# Side-chain substitutions in a minibinder against a glycine cleavage system transcriptional repressor

The starting design is an 84-residue helical minibinder whose third and fourth helices lie against a surface formed largely by the target's strands. The target is a glycine cleavage system transcriptional repressor from an unclassified Thalassotalea, possibly a single domain of it. All structures are computed, and every change in binding reflects a model's assessment of the interface, not a measurement.

Target sequence: MTVQFIATILGEERSGVMRSLAQQTNQLGGIWLDSRVSQLGGRFVGLIKIEIGEDKADELKAFFEHHDGLISHFNDCNDLQQSFALWSLTYEARDKSGLIDQITQVLAEFAIDIDDMESHRYAVVELGQSVLSAYFSLRTPIDFSPEPLQEKLQHIDQQALIEITQMQ

Starting design: SKRERARELVEKVAEEGLQKRGGNVQDHVDEIEEYVDSDDNILSERAKRFIRRLAKKAKKAAGDLEKAIRYLEFMVVIILNALD

From helix 3, the binder's Arg46 and Arg53 form salt bridges to the target's Glu118 and Glu92, respectively, with Phe50 between them. Helix 4 lays Tyr71, Phe74, Val77, Ile78 and Leu80 across a patch that includes the target's Leu161, Val131, Tyr122 and Val124, while the binder's Glu73 pairs with the target's Arg94.

## F50T

The binder's Phe50, on helix 3, rests against the target's Glu92, Tyr122, Val131 and Ser133. With threonine in its place, the modelled interface improves, and the substitution is carried forward.

Thr50 touches Tyr122 and hydrogen-bonds to it. Nearby, the binder's Arg49, Leu54 and Lys57 gain contacts with the target's Glu118, Glu92 and Thr90, respectively. The smaller side chain may let the helix settle against this partly polar surface.

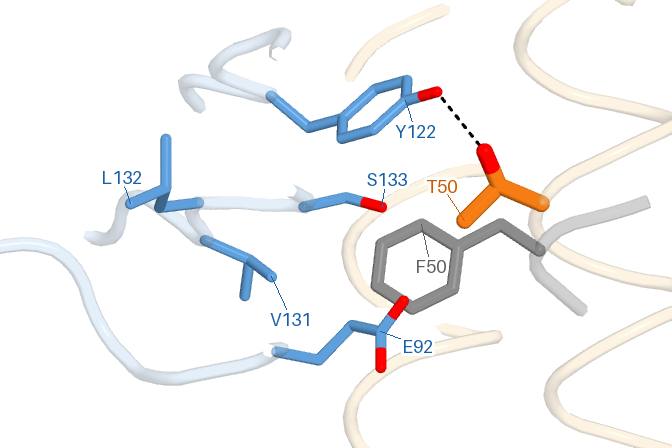
F50T near the target's Glu92, Tyr122, Val131 and Ser133, with the old side chain in gray, the new one in orange and target residues in blue. Here and below, any dashes link polar atoms that lie close in one sampled model; some don't hold up in repeat predictions, and the text doesn't count them.

## N81H

Asn81, on binder helix 4, contacts the target's Tyr122 and Ala123 and hydrogen-bonds to the Ala123 backbone. Histidine is predicted to be neutral and is not retained. It makes the same contacts, apparently doing the same job.

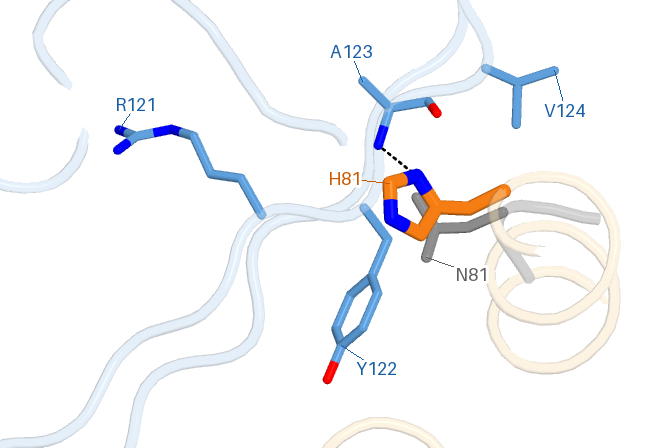
N81H beside the target's Tyr122, Ala123 and Val124.

## A47S + T50N + L54Y + D84Q

On binder helix 3, Ala47 grazes the target's Tyr122, Thr50 hydrogen-bonds to it, and Leu54 meets Glu92. The binder's terminal Asp84 bonds to the target's Val125 backbone but lies near the like-charged Glu126. This variant underperforms the best design so far in silico and is set aside.

Ser47 remains marginal, while Asn50 hydrogen-bonds to the target's Tyr122 and Tyr135, Tyr54 to Ser133, and Gln84 to the Ala123 and Val125 backbone. The binder's Arg53 loses its bond to Ser133. The new hydrogen bonds may not repay the cost of burying polar groups, but no single substitution can be blamed.

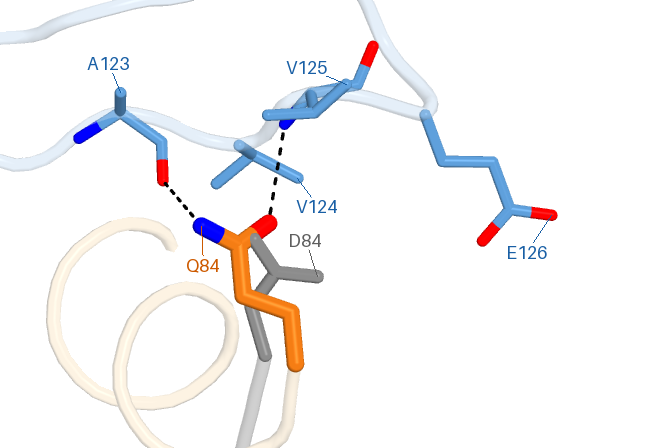
D84Q beside the target's Ala123, Val125 and Glu126.

## D84Q

Here only the binder's Asp84, next to the target's Val125 and Glu126, is replaced. Computed binding holds steady, and the aspartate stays. Gln84 removes the like-charge pairing and adds a bond to the Ala123 backbone, perhaps worth little at a chain end. The preceding loss therefore probably involves the helix 3 substitutions.

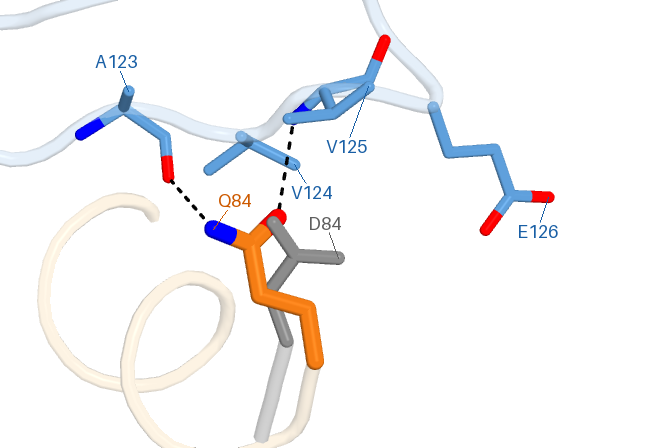
D84Q alone, with the target's Ala123 through Glu126.

## R46S

In the best design so far, Arg46 on binder helix 3 leans against the target's His120. The serine variant is predicted to bind about as tightly and is not adopted. Ser46 still touches His120, suggesting that arginine's length and charge are dispensable here.

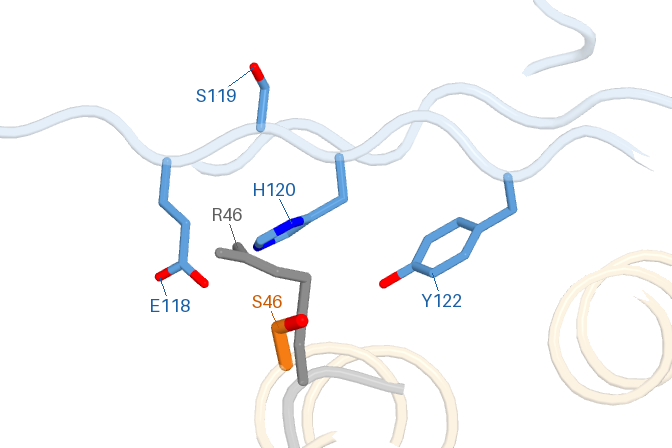
R46S near the target's Glu118, His120 and Tyr122.

## A47M

The binder's Ala47 only brushes the target's Tyr122. Methionine leaves the modelled interface essentially unchanged, so alanine remains. Met47 reaches the tyrosine, but the binder's Thr50 loses its packing there, and one contact may simply replace another.

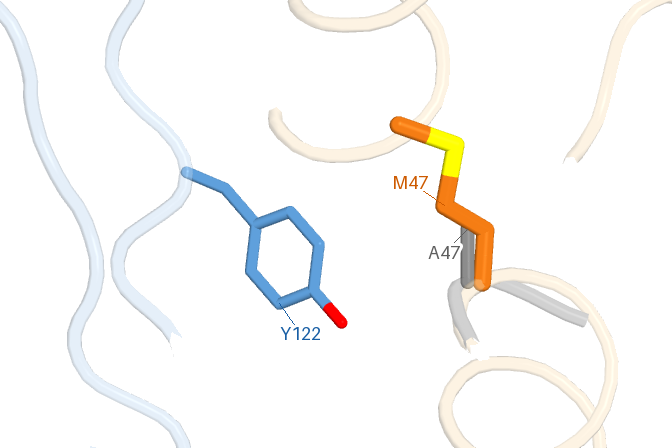
A47M beside the target's Tyr122.

## L80F

Leu80, late in binder helix 4, sits against the target's Val124. Phenylalanine is predicted to be neutral and is not kept. The ring extends to the target's Leu127 as well, but extra nonpolar contact at this edge appears to add little.

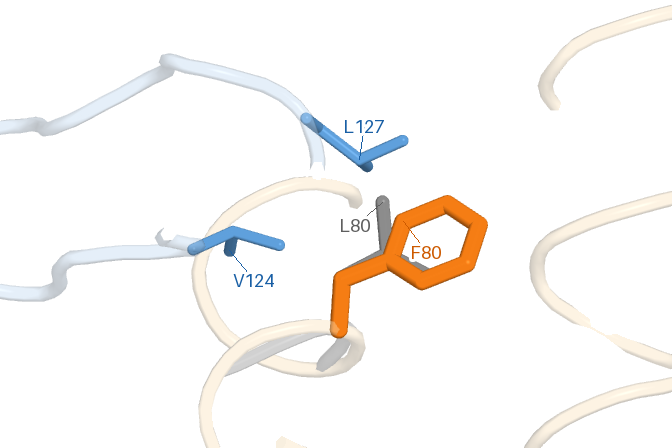
L80F with the target's Val124 and Leu127.

## R46Y + T50F + R53L + L54R

These substitutions all fall on binder helix 3. Arg46 touches the target's His120, Thr50 bonds to Tyr122, Arg53 engages Thr90, Glu92 and Ser133, and Leu54 meets Glu92. Computed binding goes down sharply, and the variant is discarded.

The model cannot place this binder reliably, so its contacts are unknown. Reversing F50T while remodelling its neighbours may spoil the fit of the helix, although Phe50 is unlikely to be the whole cause, since the starting design accommodates it.

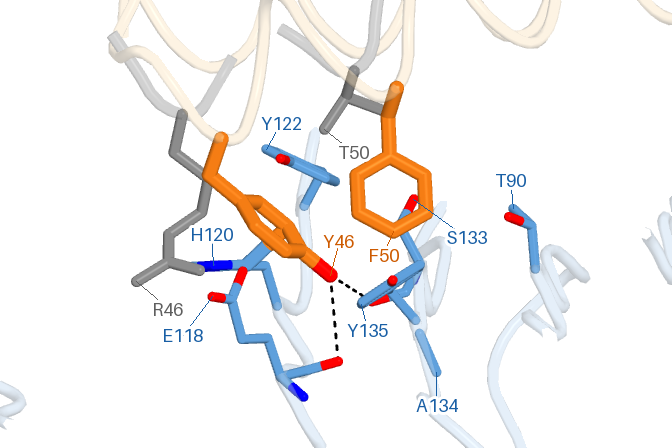
R46Y and T50F with the target's Glu118, His120, Tyr122 and Ser133.

## R46Q + V77L + N81H + D84Q

The binder's Arg46 contacts the target's His120, and Val77, on helix 4, contacts Val131. Asn81 and Asp84 bond to the target backbone at Ala123 and Val125. The variant is predicted to bind more tightly and becomes the best design so far, with all four substitutions retained.

Gln46 hydrogen-bonds to His120, and the longer Leu77 spans the target's Val124 and Val131. His81 preserves the Ala123 bond, while Gln84 bonds to the Ala123 and Val125 backbone and nestles against Val124 and Val125. Because N81H and D84Q are each neutral alone, the gain plausibly involves R46Q, V77L or cooperation within the set.

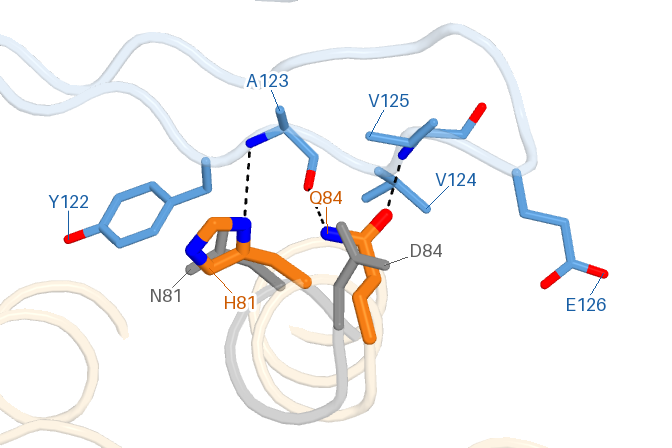
D84Q and N81H along the target's Tyr122 through Glu126.

## K56R + K57N + A62V + H81K

The binder's Lys56 (helix 3) and Ala62 (a loop) have no persistent target contact. Lys57 bonds to the target's Thr90 and pairs with Glu163, while His81 bonds to the Ala123 backbone. Computed binding is about the same, and none of the substitutions is kept.

Arg56 and Val62 remain out of contact, Asn57 keeps the Thr90 bond, and Lys81 touches Tyr122 and Ala123 without the backbone bond. The target's Glu163 trades salt bridges with the binder's Lys57 and Lys60 for one with Lys67, so gains and losses may cancel.

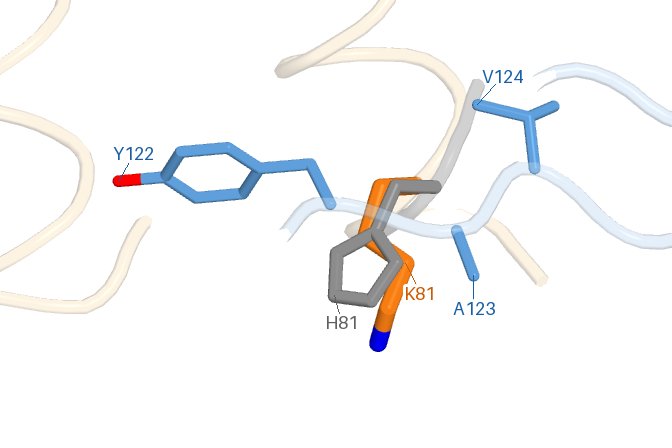
H81K beside the target's Tyr122, Ala123 and Val124.

## R53L

By this stage, the binder's Arg53 only skims the target's Ser133 and Tyr135. Leucine is predicted to be neutral, and arginine stays. Leu53 lies against Tyr135, apparently an even exchange for a weakly engaged side chain.

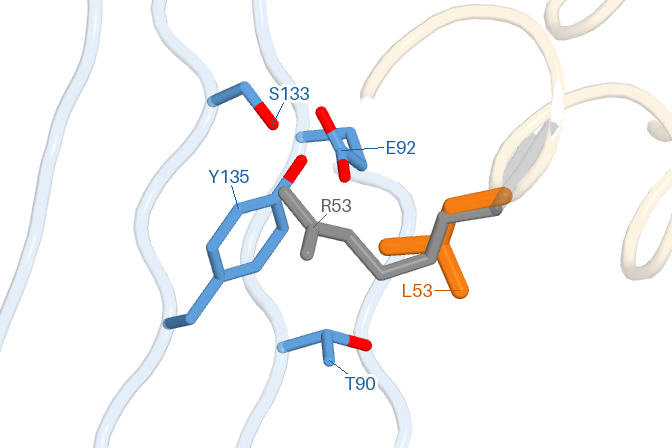
R53L near the target's Glu92, Ser133 and Tyr135.

## Y71K

Tyr71, on binder helix 4, covers the target's Leu161. With lysine there, the modelled interface deteriorates severely, and the variant is rejected. No dependable binding arrangement emerges. A flexible, charged chain probably cannot replace the ring's broad nonpolar face, and the tyrosine may also support the binder's own fold.

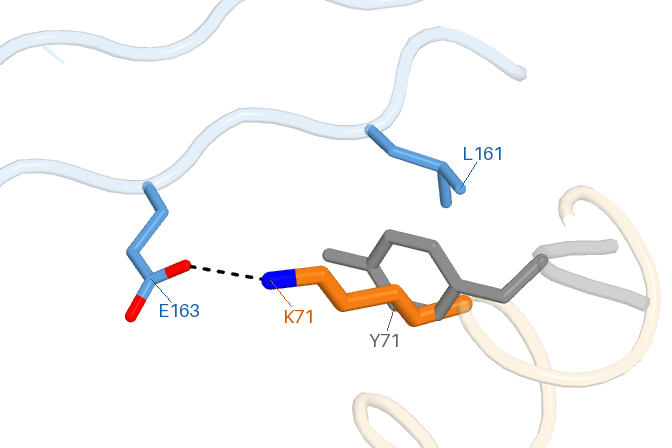
Y71K with the target's Leu161 and Glu163.

## H81E

The binder's His81 contacts the target's Tyr122 and Ala123, bonding to the latter's backbone. Glutamate neither raises nor lowers computed binding appreciably and is not adopted. Glu81 keeps both neighbours but loses the bond, which suggests that this bond is optional.

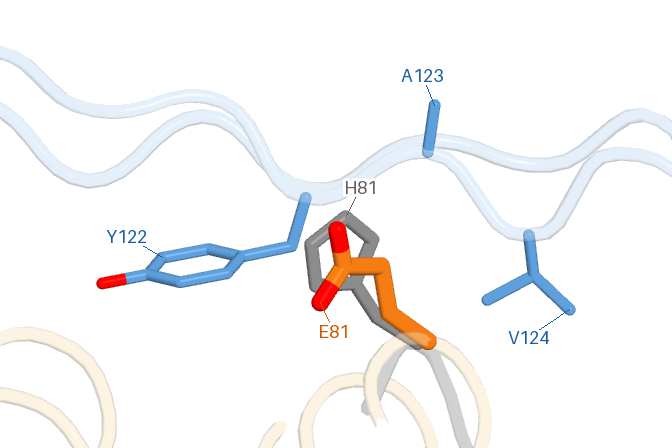
H81E beside the target's Tyr122, Ala123 and Val124.

## L54N

Leu54, on binder helix 3, rests against the target's Glu92. The asparagine variant performs comparably in silico, so leucine remains. Asn54 hydrogen-bonds to Glu92, and the binder's Arg53 gains a salt bridge to the target's Glu118. These polar interactions may just offset the lost packing.

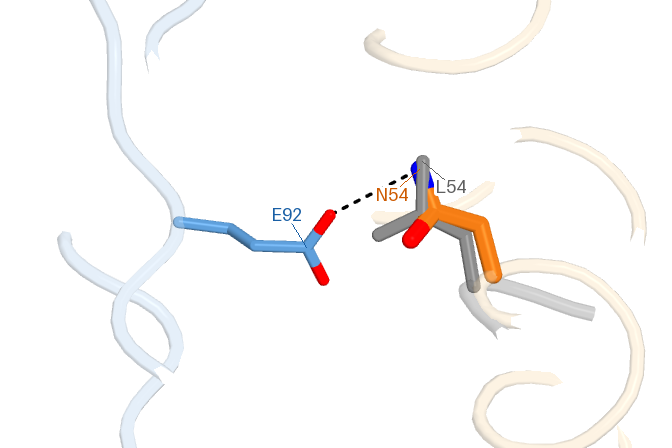
L54N beside the target's Glu92.

## R53L + F74L + L77A + Q84D

The binder's Arg53 makes only glancing contact, whereas Phe74 sits among the target's Glu92, Ala93, Val131 and Leu161. Leu77 covers Val124 and Val131, and Gln84 bonds to the Ala123 and Val125 backbone. The variant is predicted to bind far more weakly and is dropped.

Its position on the target cannot be assigned with confidence. Since R53L alone is neutral, the likelier cause is shrinking Phe74 and Leu77 together, which would hollow out the nonpolar centre. Restoring a negative charge near the target's Glu126 may contribute.

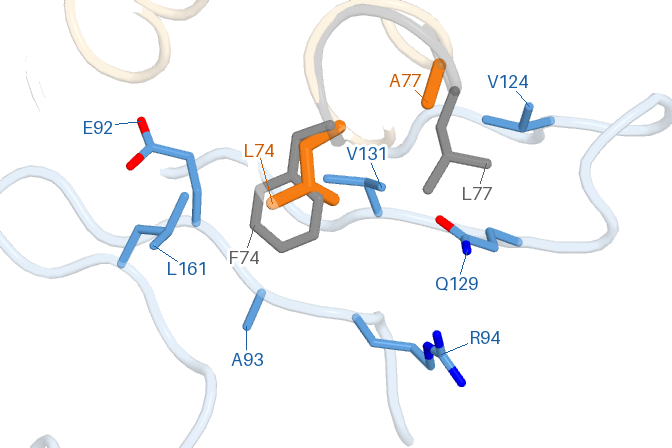
F74L and L77A with the target's Ala93, Val124, Val131 and Leu161.

## L54M

The binder's Leu54, which lies against the target's Glu92, now becomes methionine. Computed binding goes up, and the substitution is carried forward. Met54 touches the same residue, so the contacts do not explain the gain. Its unbranched, flexible chain may follow the surface more closely than leucine or asparagine does.

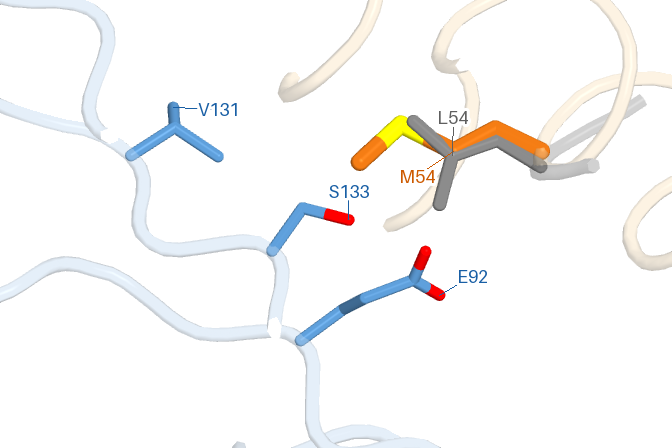
L54M near the target's Glu92, Val131 and Ser133.

## A14R

Ala14, on binder helix 1, makes no lasting contact with the target. Arginine is predicted to be neutral and is not retained. It too stays clear of the target, which probably accounts for the result.

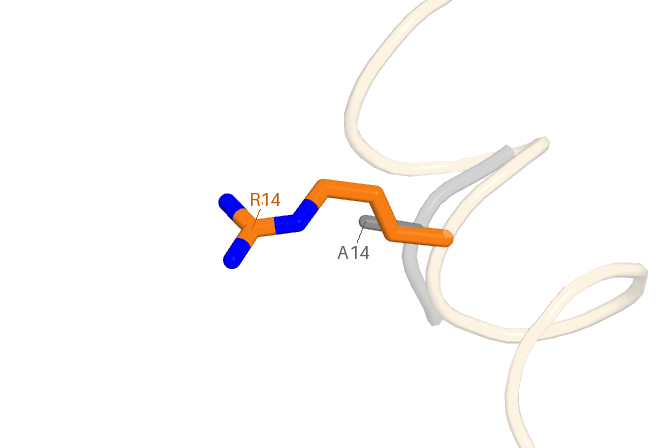
A14R, with no target residue close enough to be drawn.

## The final design and what the target favors

The best design overall carries R46Q + F50T + L54M + V77L + N81H + D84Q. It far outperforms the starting design in silico, and its interface is modelled with confidence.

Final design: SKRERARELVEKVAEEGLQKRGGNVQDHVDEIEEYVDSDDNILSEQAKRTIRRMAKKAKKAAGDLEKAIRYLEFMVLIILHALQ

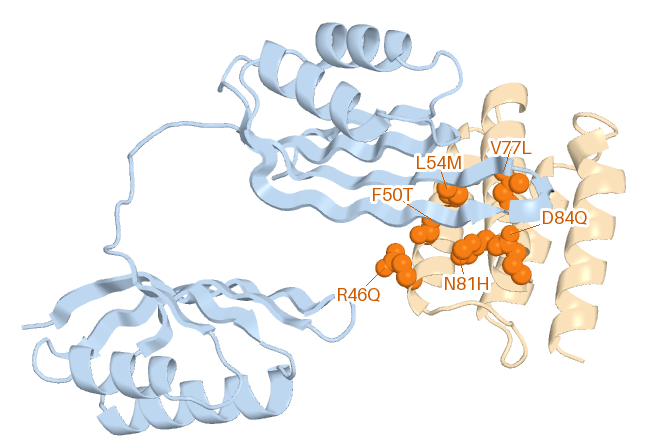
The final complex, with the target in pale blue, the binder in pale orange and the side chains that differ from the start as orange spheres.

The predictions favor large nonpolar side chains along binder helix 4: Tyr71 over the target's Leu161, and Phe74 and Leu77 around Val131 and Val124. Support is most direct for Tyr71, as the other two change only in combinations. The binder's Ile78 against the target's Tyr122, and its Glu73 paired with Arg94, are present in both the starting and final designs but are untested.

On helix 3, the model prefers a small hydrogen-bonding threonine at position 50, facing the target's Tyr122, and methionine at 54, against Glu92. Glutamines at binder positions 46 and 84 suit the target's His120 and its Ala123 and Val125 backbone, though they help only as part of a group. Binder positions 47, 53, 80 and 81 tolerate their single substitutions, and added hydrogen bonds do not reliably raise computed binding. The changes to avoid, according to the predictions, are lysine at 71, phenylalanine at 50, and combinations that shrink the side chains at 74 and 77.